Let's begin with a glutamate. It sits on a surface helix of our target, a bacterial ribose-5-phosphate isomerase, one turn from a phenylalanine, so a binder meets a negative charge and an aromatic ring side by side. A nearby strand and loops complete the site.

Here is the target: MIYLGADHRGFALKEKVKSWLTEWGHDYEDRGAFEYDKDDDYPDFATAVATAVALPVRQSLGEGGSLSNGSKGEVSKGVLICGSGIGVAIAANKIKGIRAGTATSVEQVRASANDEDLNVLAISADYTNEDSAKKIVKTFLETKFSGDDRHIRRVNKIKDFEK

And here is our starting minibinder, 74 residues long: GEQQERELRALNKSHGRKTRQQLREFKRKVAEVLAAGGPDAAEQVKALLHSHNRAFAALSRSYLAALEEIQARQ

The predicted pose of the binder on its target:
């Protein structure tokens, strides 16, 4: 399951991401902003996405109730957009189980997904053009975690900070 | 210019109205399915999400096309 969020600075790009996900056949849930509002605050959208990514898919679809879909091993991902991309990454990383990071190239996001099991991608609307953003998002969604022992060890050390 | 800024504000208001309406309809339909509590509730919610996502994508394409047209008149 893919969760989307953006403040006003990232709003137009988030609308494009919706079109790309539909074009690629990916299910997604938009966690806002749902309209352009120059006074909104990026932490609101970052935490909404991060909490959804951290939960099992069945719980994130059924507010106030449990769905019967047992999605064992299904991995949720988030895409967050703000002006710099840094703010949403900082905010998302405050949620347990989240590994959020920015990327400015396909190579960087591929390495981050492969090595760090990145589960939330933060994009800068100010510094990332549409063509680059589309390639970066696609690579993020398509790249699987390596499963290498050294990568697992490092991810587990990061998880231990959350205890 | 001033003309472009007025057009952008109008576009943003119109898109916001359509987006809120679509979201309200989606939430209402999901609430009805969950209240009914049938054995197929999870599949019904998934089908509603697919329909909602198609409607959102259509609104987004319309918004982006209008935004591009306004900006291109510069």
């Amino acid at each position: 399951m893919i969760y989307l969020g953006a403040d006003h600075r990232g709003f137009a790009l988030k609308e494009k991401v919706k079109s790309w996900l539909t074009e690629w056949g990916h299910d997604y849930e938009d966690r806002g902003a749902f309209e352009y509002d120059k006074d909104d605050d990026y932490p609101d959208f970052a935490t909404a996405v991060a909490t959804a990514v951290a939960l099992p898919v069945r719980q994130s679809l059924g507010e106030g109730g449990s769905l019967s879909n047992g999605s064992k091993g299904e991995v949720s991902k988030g895409v967050l957009i703000c002006g710099s991309g840094i703010g949403v990454a900082i905010a998302a990383n405050k949620i347990k189980g989240i590994r959020a990071g920015t990327a400015t190239s396909v190579e960087q996001v591929r390495a981050s997904a492969n090595d760090e099991d990145l589960n939330v991608l933060a994009i800068s609307a100010d510094y990332t053009n549409e063509d680059s953003a589309k390639k970066i998002v696609k690579t993020f969604l398509e790249t699987k975690f390596s499963g290498d022992d050294r990568h697992i060890r490092r991810v587990n050390k990061i998880k231990d900070f959350e205890k | 210019g001033e003309q472009q800024e007025r057009e952008l504000r109008a576009l943003n208001k119109s898109h916001g109205r359509k987006t809120r309406q679509q979201l309200r309809e989606f939430k209402r339909k999901v609430a009805e399915v969950l209240a009914a509590g049938g054995p197929d509730a999870a599949e019904q919610v998934k089908a509603l999400l697919h329909s909602h996502n198609r409607a959102f994508a259509a609104l987004s394409r319309s918004y982006l096309a209008a935004l591009e047209e306004i900006q291109a008149r510069q």

The binder's first helix lies against the target's F11, E15 and the loop from F34 to Y36. Its second runs from the target's M1, past Y28 in the strand, back to E15. Every structure and every effect on binding here is a computational judgment, not a measurement. We compare each design with the parent, meaning the best design so far.

## Design 1: S60Y

The predicted effect of S60Y is that binding gets much weaker. In the parent, the binder's S60 nestles against the target's E15 and hydrogen-bonds to it. With tyrosine, no reliable bound structure emerges. Both residues carry a hydroxyl, but the ring probably cannot fit where serine does.

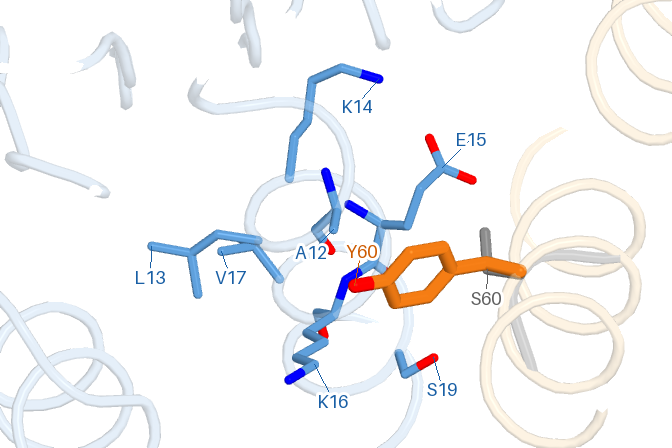
S60Y is laid onto the parent's pose near target residues including A12, E15, K16 and S19, with the old side chain gray, the new one orange and the target's residues blue. Only one of the repeated predictions is pictured each time, with dashes for its possible hydrogen bonds; the text follows the consensus of the predictions, so the two can differ.

## Design 2: R61N

If R61N is introduced into the binder, binding is predicted to improve. The arginine, on the second helix, only grazes the target's S19, whereas asparagine hydrogen-bonds to it. The shorter side chain seems better matched to that distance. The binder's N53 also gains a hydrogen bond to the target's D27. This becomes the parent.

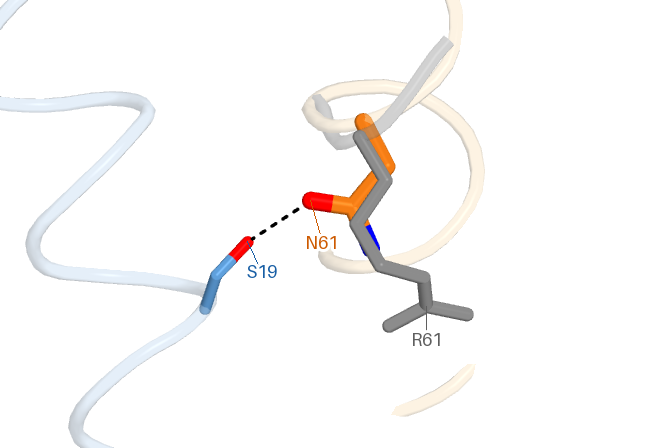
R61N is shown beside the target's S19.

## Design 3: Y63W

In silico, the Y63W variant's affinity falls far below the parent's. Y63, on the second helix, rests against the target's F11 and E15. With tryptophan, the binder cannot be placed with confidence, which suggests that a double ring is too large or awkwardly shaped for this spot.

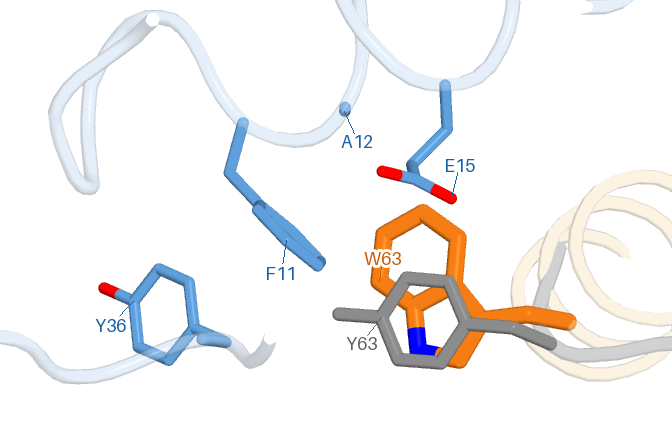
Y63W is shown with the target's F11, A12, E15 and Y36.

## Design 4: N53Q

Relative to the parent, N53Q is predicted to make a much poorer binder. N53, on the second helix, lies against the target's Y28 and hydrogen-bonds to its backbone, as well as to D27. Glutamine yields no dependable complex. It offers the same amide, but one extra carbon presumably puts that group out of register.

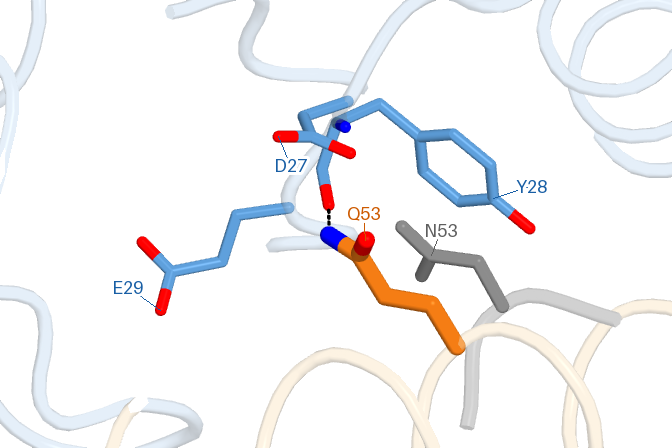
N53Q is shown with the target's D27, Y28 and E29.

## Design 5: G16Y

The expected effect of G16Y is a large loss of binding. G16, on the first helix, just brushes the target's F34 and E35, and with tyrosine the binder's placement becomes uncertain. Having no side chain may be what lets the helix come so close to this loop.

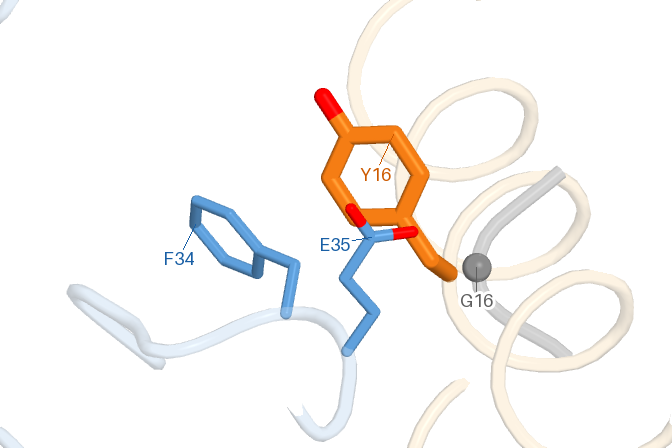
G16Y is laid onto the parent's pose beside the target's F34 and E35.

## Design 6: H15M

If we introduce H15M, binding is expected to weaken sharply. The binder's H15, on the first helix, leans on the target's F11 and hydrogen-bonds to E15. The methionine variant has no convincing bound arrangement. It gives up both a ring and a hydrogen-bond donor, so this design alone cannot tell us which matters.

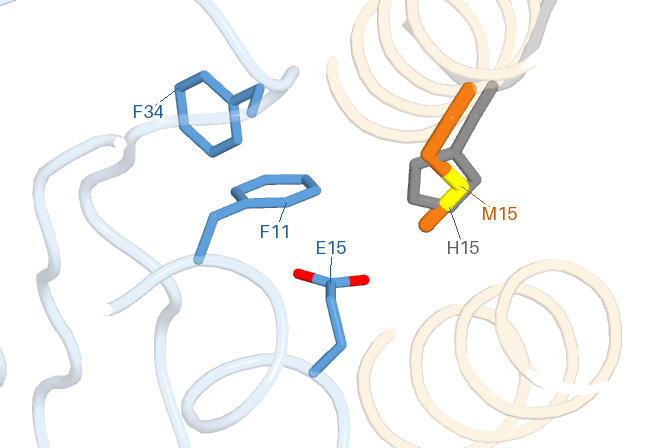
H15M is laid onto the parent's pose with the target's F11, E15 and F34.

## Design 7: K27Y

In silico, the K27Y variant's affinity is on par with the parent's. This first-helix lysine has no lasting contact with the target, and tyrosine only skims the target's E29. The position appears peripheral, and we keep lysine.

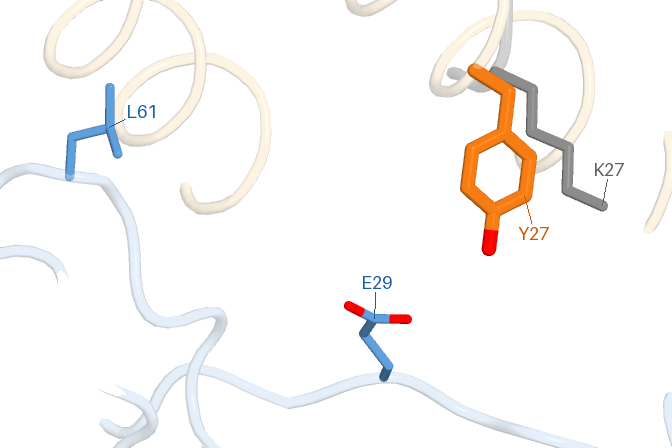
K27Y is shown with the target's E29 and L61.

## Design 8: A57V

Relative to the parent, A57V makes a far poorer binder in the prediction. A57, on the second helix, sets its methyl group against the target's T22. With valine, there is no trustworthy complex to inspect. Branching so near the backbone probably crowds a close approach.

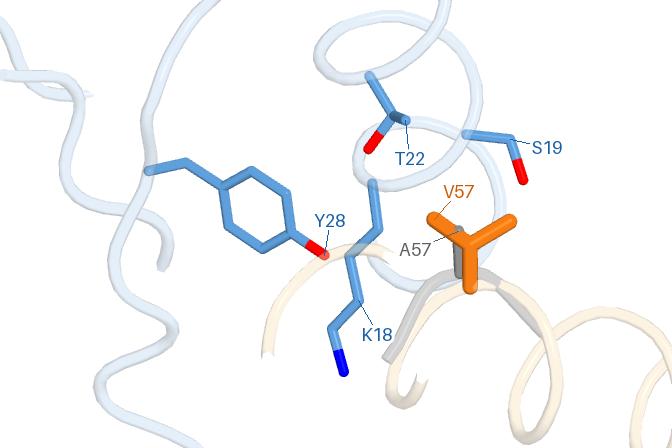
A57V is shown with the target's K18, S19, T22 and Y28.

## Design 9: L23F

The predicted effect of L23F is that binding gets much weaker. L23, on the first helix, makes a hydrophobic contact with the target's F34, and the replacement leaves the binding mode unresolved. Two aromatic rings can pair well, but here the rigid ring may not fit the space that leucine fills.

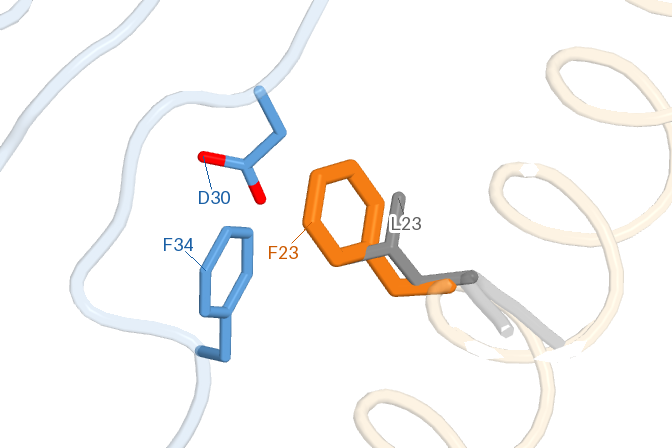
L23F is shown with the target's D30 and F34.

## Design 10: K29Q

If K29Q goes into the binder, predicted binding improves. Neither lysine nor glutamine at this first-helix position touches the target consistently, and the binder's N53 even loses its hydrogen bond to the target's D27. The contacts don't explain the gain. We carry K29Q forward with R61N.

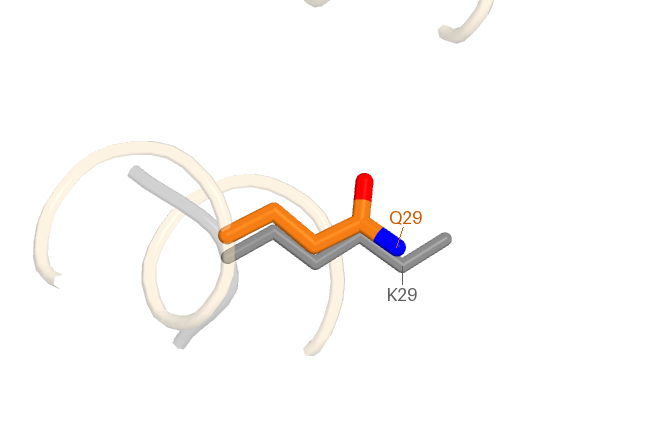
K29Q is shown with no target residue near enough to draw.

## Design 11: F56S

In silico, the F56S variant's affinity improves over the parent's. In this parent, the second helix's F56 hardly reaches the target's Y28, whereas serine hydrogen-bonds to the target's K18. The binder's A57 also settles against K18 and N53 regains its bond to the target's D27, while Y63 loses contact with the target's E15. A small polar group plausibly suits the lysine better than an underused ring does. F56S joins the parent.

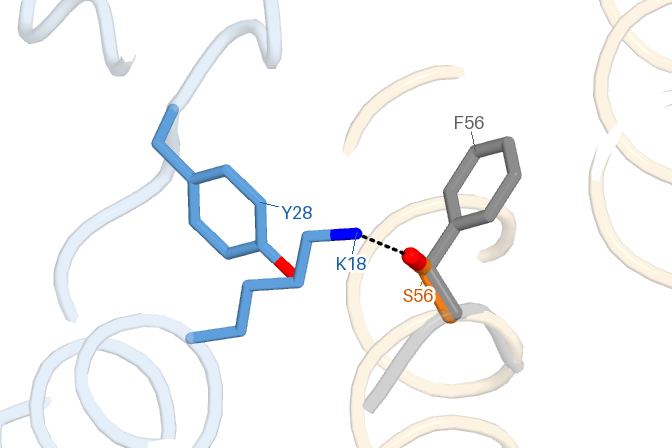
F56S is shown with the target's K18 and Y28, with the old binder laid onto the new pose.

## Design 12: N53H

Relative to the parent, N53H is expected to make a much poorer binder. Histidine still touches the target's D27 and Y28, but keeps only part of the hydrogen bonding to Y28 and none to D27. The binder's L49 also leaves the target's M1, and S56 and A57 both leave the target's K18. The ring seems to disturb the seating of the second helix.

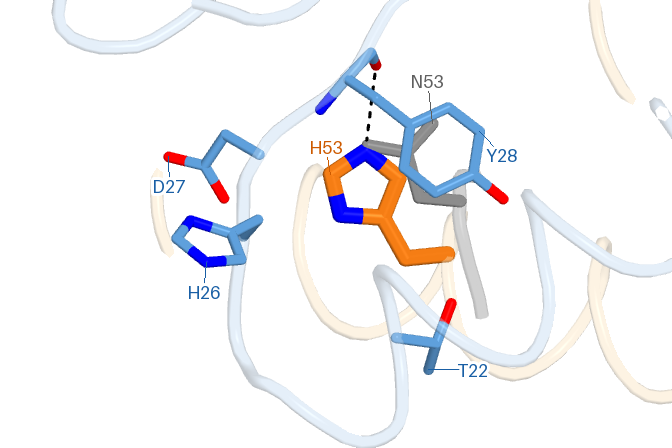
N53H is shown with the target's T22, H26, D27 and Y28.

## Design 13: H15F

The expected effect of H15F is that binding gets neither stronger nor weaker. Phenylalanine loses histidine's hydrogen bond to the target's E15, but lies against both F11 and E15. Recall how poorly methionine fares here: together, these designs suggest that a flat ring matters more than the hydrogen bond. The parent keeps histidine.

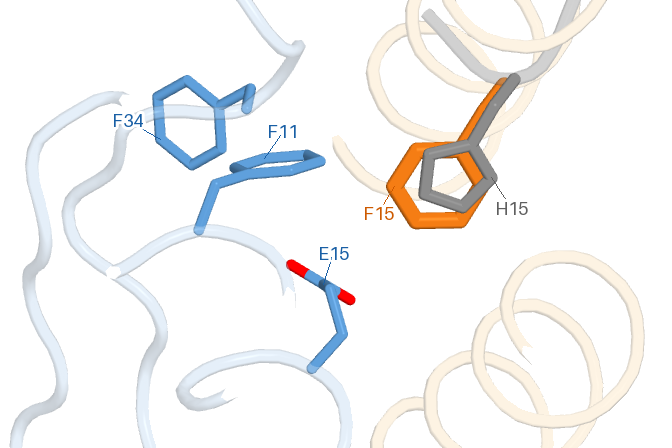
H15F is shown with the target's F11, E15 and F34.

## Design 14: N12I

If N12I is introduced, binding is predicted to weaken. Both side chains, early in the first helix, rest on the target's Y36. The binder's N53 loses its bond to the target's D27, but that also happens with the favorable K29Q, so the contacts offer no clear explanation.

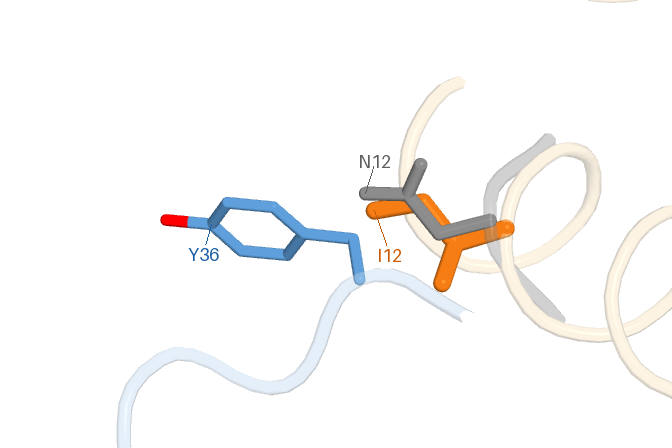
N12I is shown beside the target's Y36.

## Design 15: G16W

In silico, the G16W variant's affinity declines steeply from the parent's. Glycine scarcely meets the target's E35, while tryptophan presses on both F34 and E35. But the binder's R20 loses its salt bridge to E35. As with tyrosine, bulk here appears to spoil the fit against the loop, even when it adds contact.

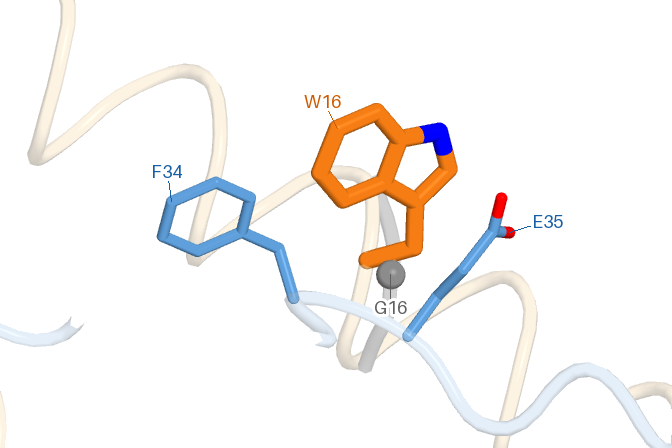
G16W is shown with the target's F34 and E35.

## Design 16: L49R

Relative to the parent, L49R is predicted to make a better binder. Leucine, on the second helix, touches the target's M1, D27 and L61. Arginine keeps M1 and D27, and adds a hydrogen bond to the target's Y28 backbone and a salt bridge with E29. Its reach and positive charge seem to suit this acidic stretch, although the binder's N53 lets go of D27. We carry L49R forward.

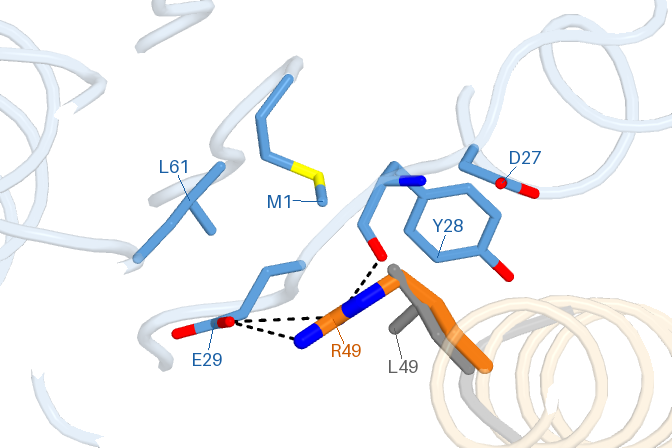
L49R is shown with the target's M1, D27, Y28, E29 and L61.

## Design 17: A57Q

The predicted effect of A57Q is that binding gets far weaker. Alanine sits against the target's K18, while glutamine only brushes S19. The binder's H15 loses its hydrogen bond to the target's E15, and R49 trades its bonds to the target's Y28 and E29 for a salt bridge with D27. Like valine, glutamine is probably too large here.

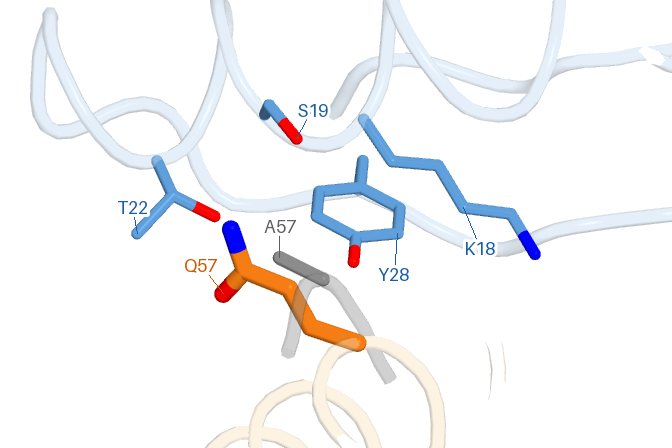
A57Q is shown with the target's K18, S19, T22 and Y28.

## Design 18: A57G

If we introduce A57G, predicted binding stays about the same. Glycine gives up alanine's contact with the target's K18 and lightly touches T22 and Y28. The binder's Y63 regains contact with the target's E15, while L64 parts from the target's A12. Smallness seems to matter more than the methyl group itself. We keep alanine.

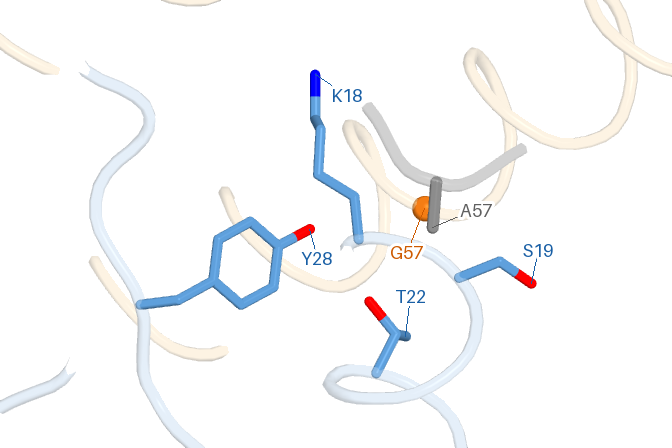
A57G is shown with the target's K18, S19, T22 and Y28.

## What this target wants

The best design overall is R61N+K29Q+F56S+L49R, with a confidently modelled interface and far better predicted binding than the start.

Here is its sequence: GEQQERELRALNKSHGRKTRQQLREFKRQVAEVLAAGGPDAAEQVKALRHSHNRASAALSNSYLAALEEIQARQ

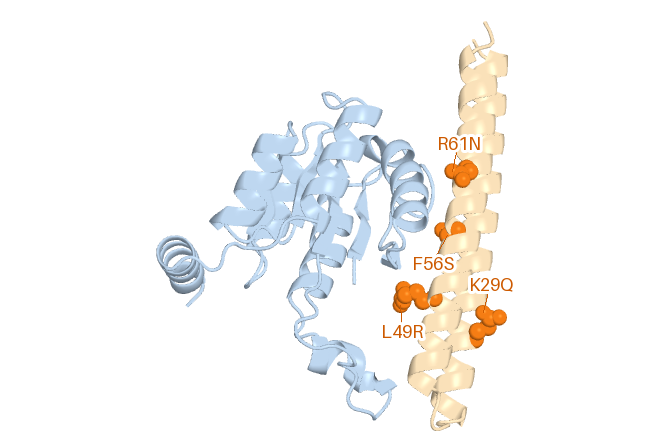
The whole final complex shows the target in pale blue and the binder in pale orange, with the side chains that differ from the start as orange spheres.

So what do the predictions favor? Around the target's E15 and F11, they favor a small hydrogen-bonding serine at binder position 60, tyrosine at 63, and a ring at 15, either histidine or phenylalanine. Along the rest of that target helix, they favor short polar side chains: the binder's S56 for K18 and N61 for S19.

At the strand, they favor asparagine at binder position 53 to meet the backbone of the target's Y28, and arginine at 49 to reach E29. At the loop, the best design keeps the binder's N12 on Y36, T19 and L23 on F34, and R20 paired with E35. Away from the interface, glutamine is preferred at binder position 29, for no evident reason.

Above all, the predictions favor leaving room where the two proteins come close, with glycine at binder position 16 and alanine or glycine at 57. They argue against bulk there, against the larger side chains tried at 23, 53, 60 and 63, and against methionine at 15 or isoleucine at 12.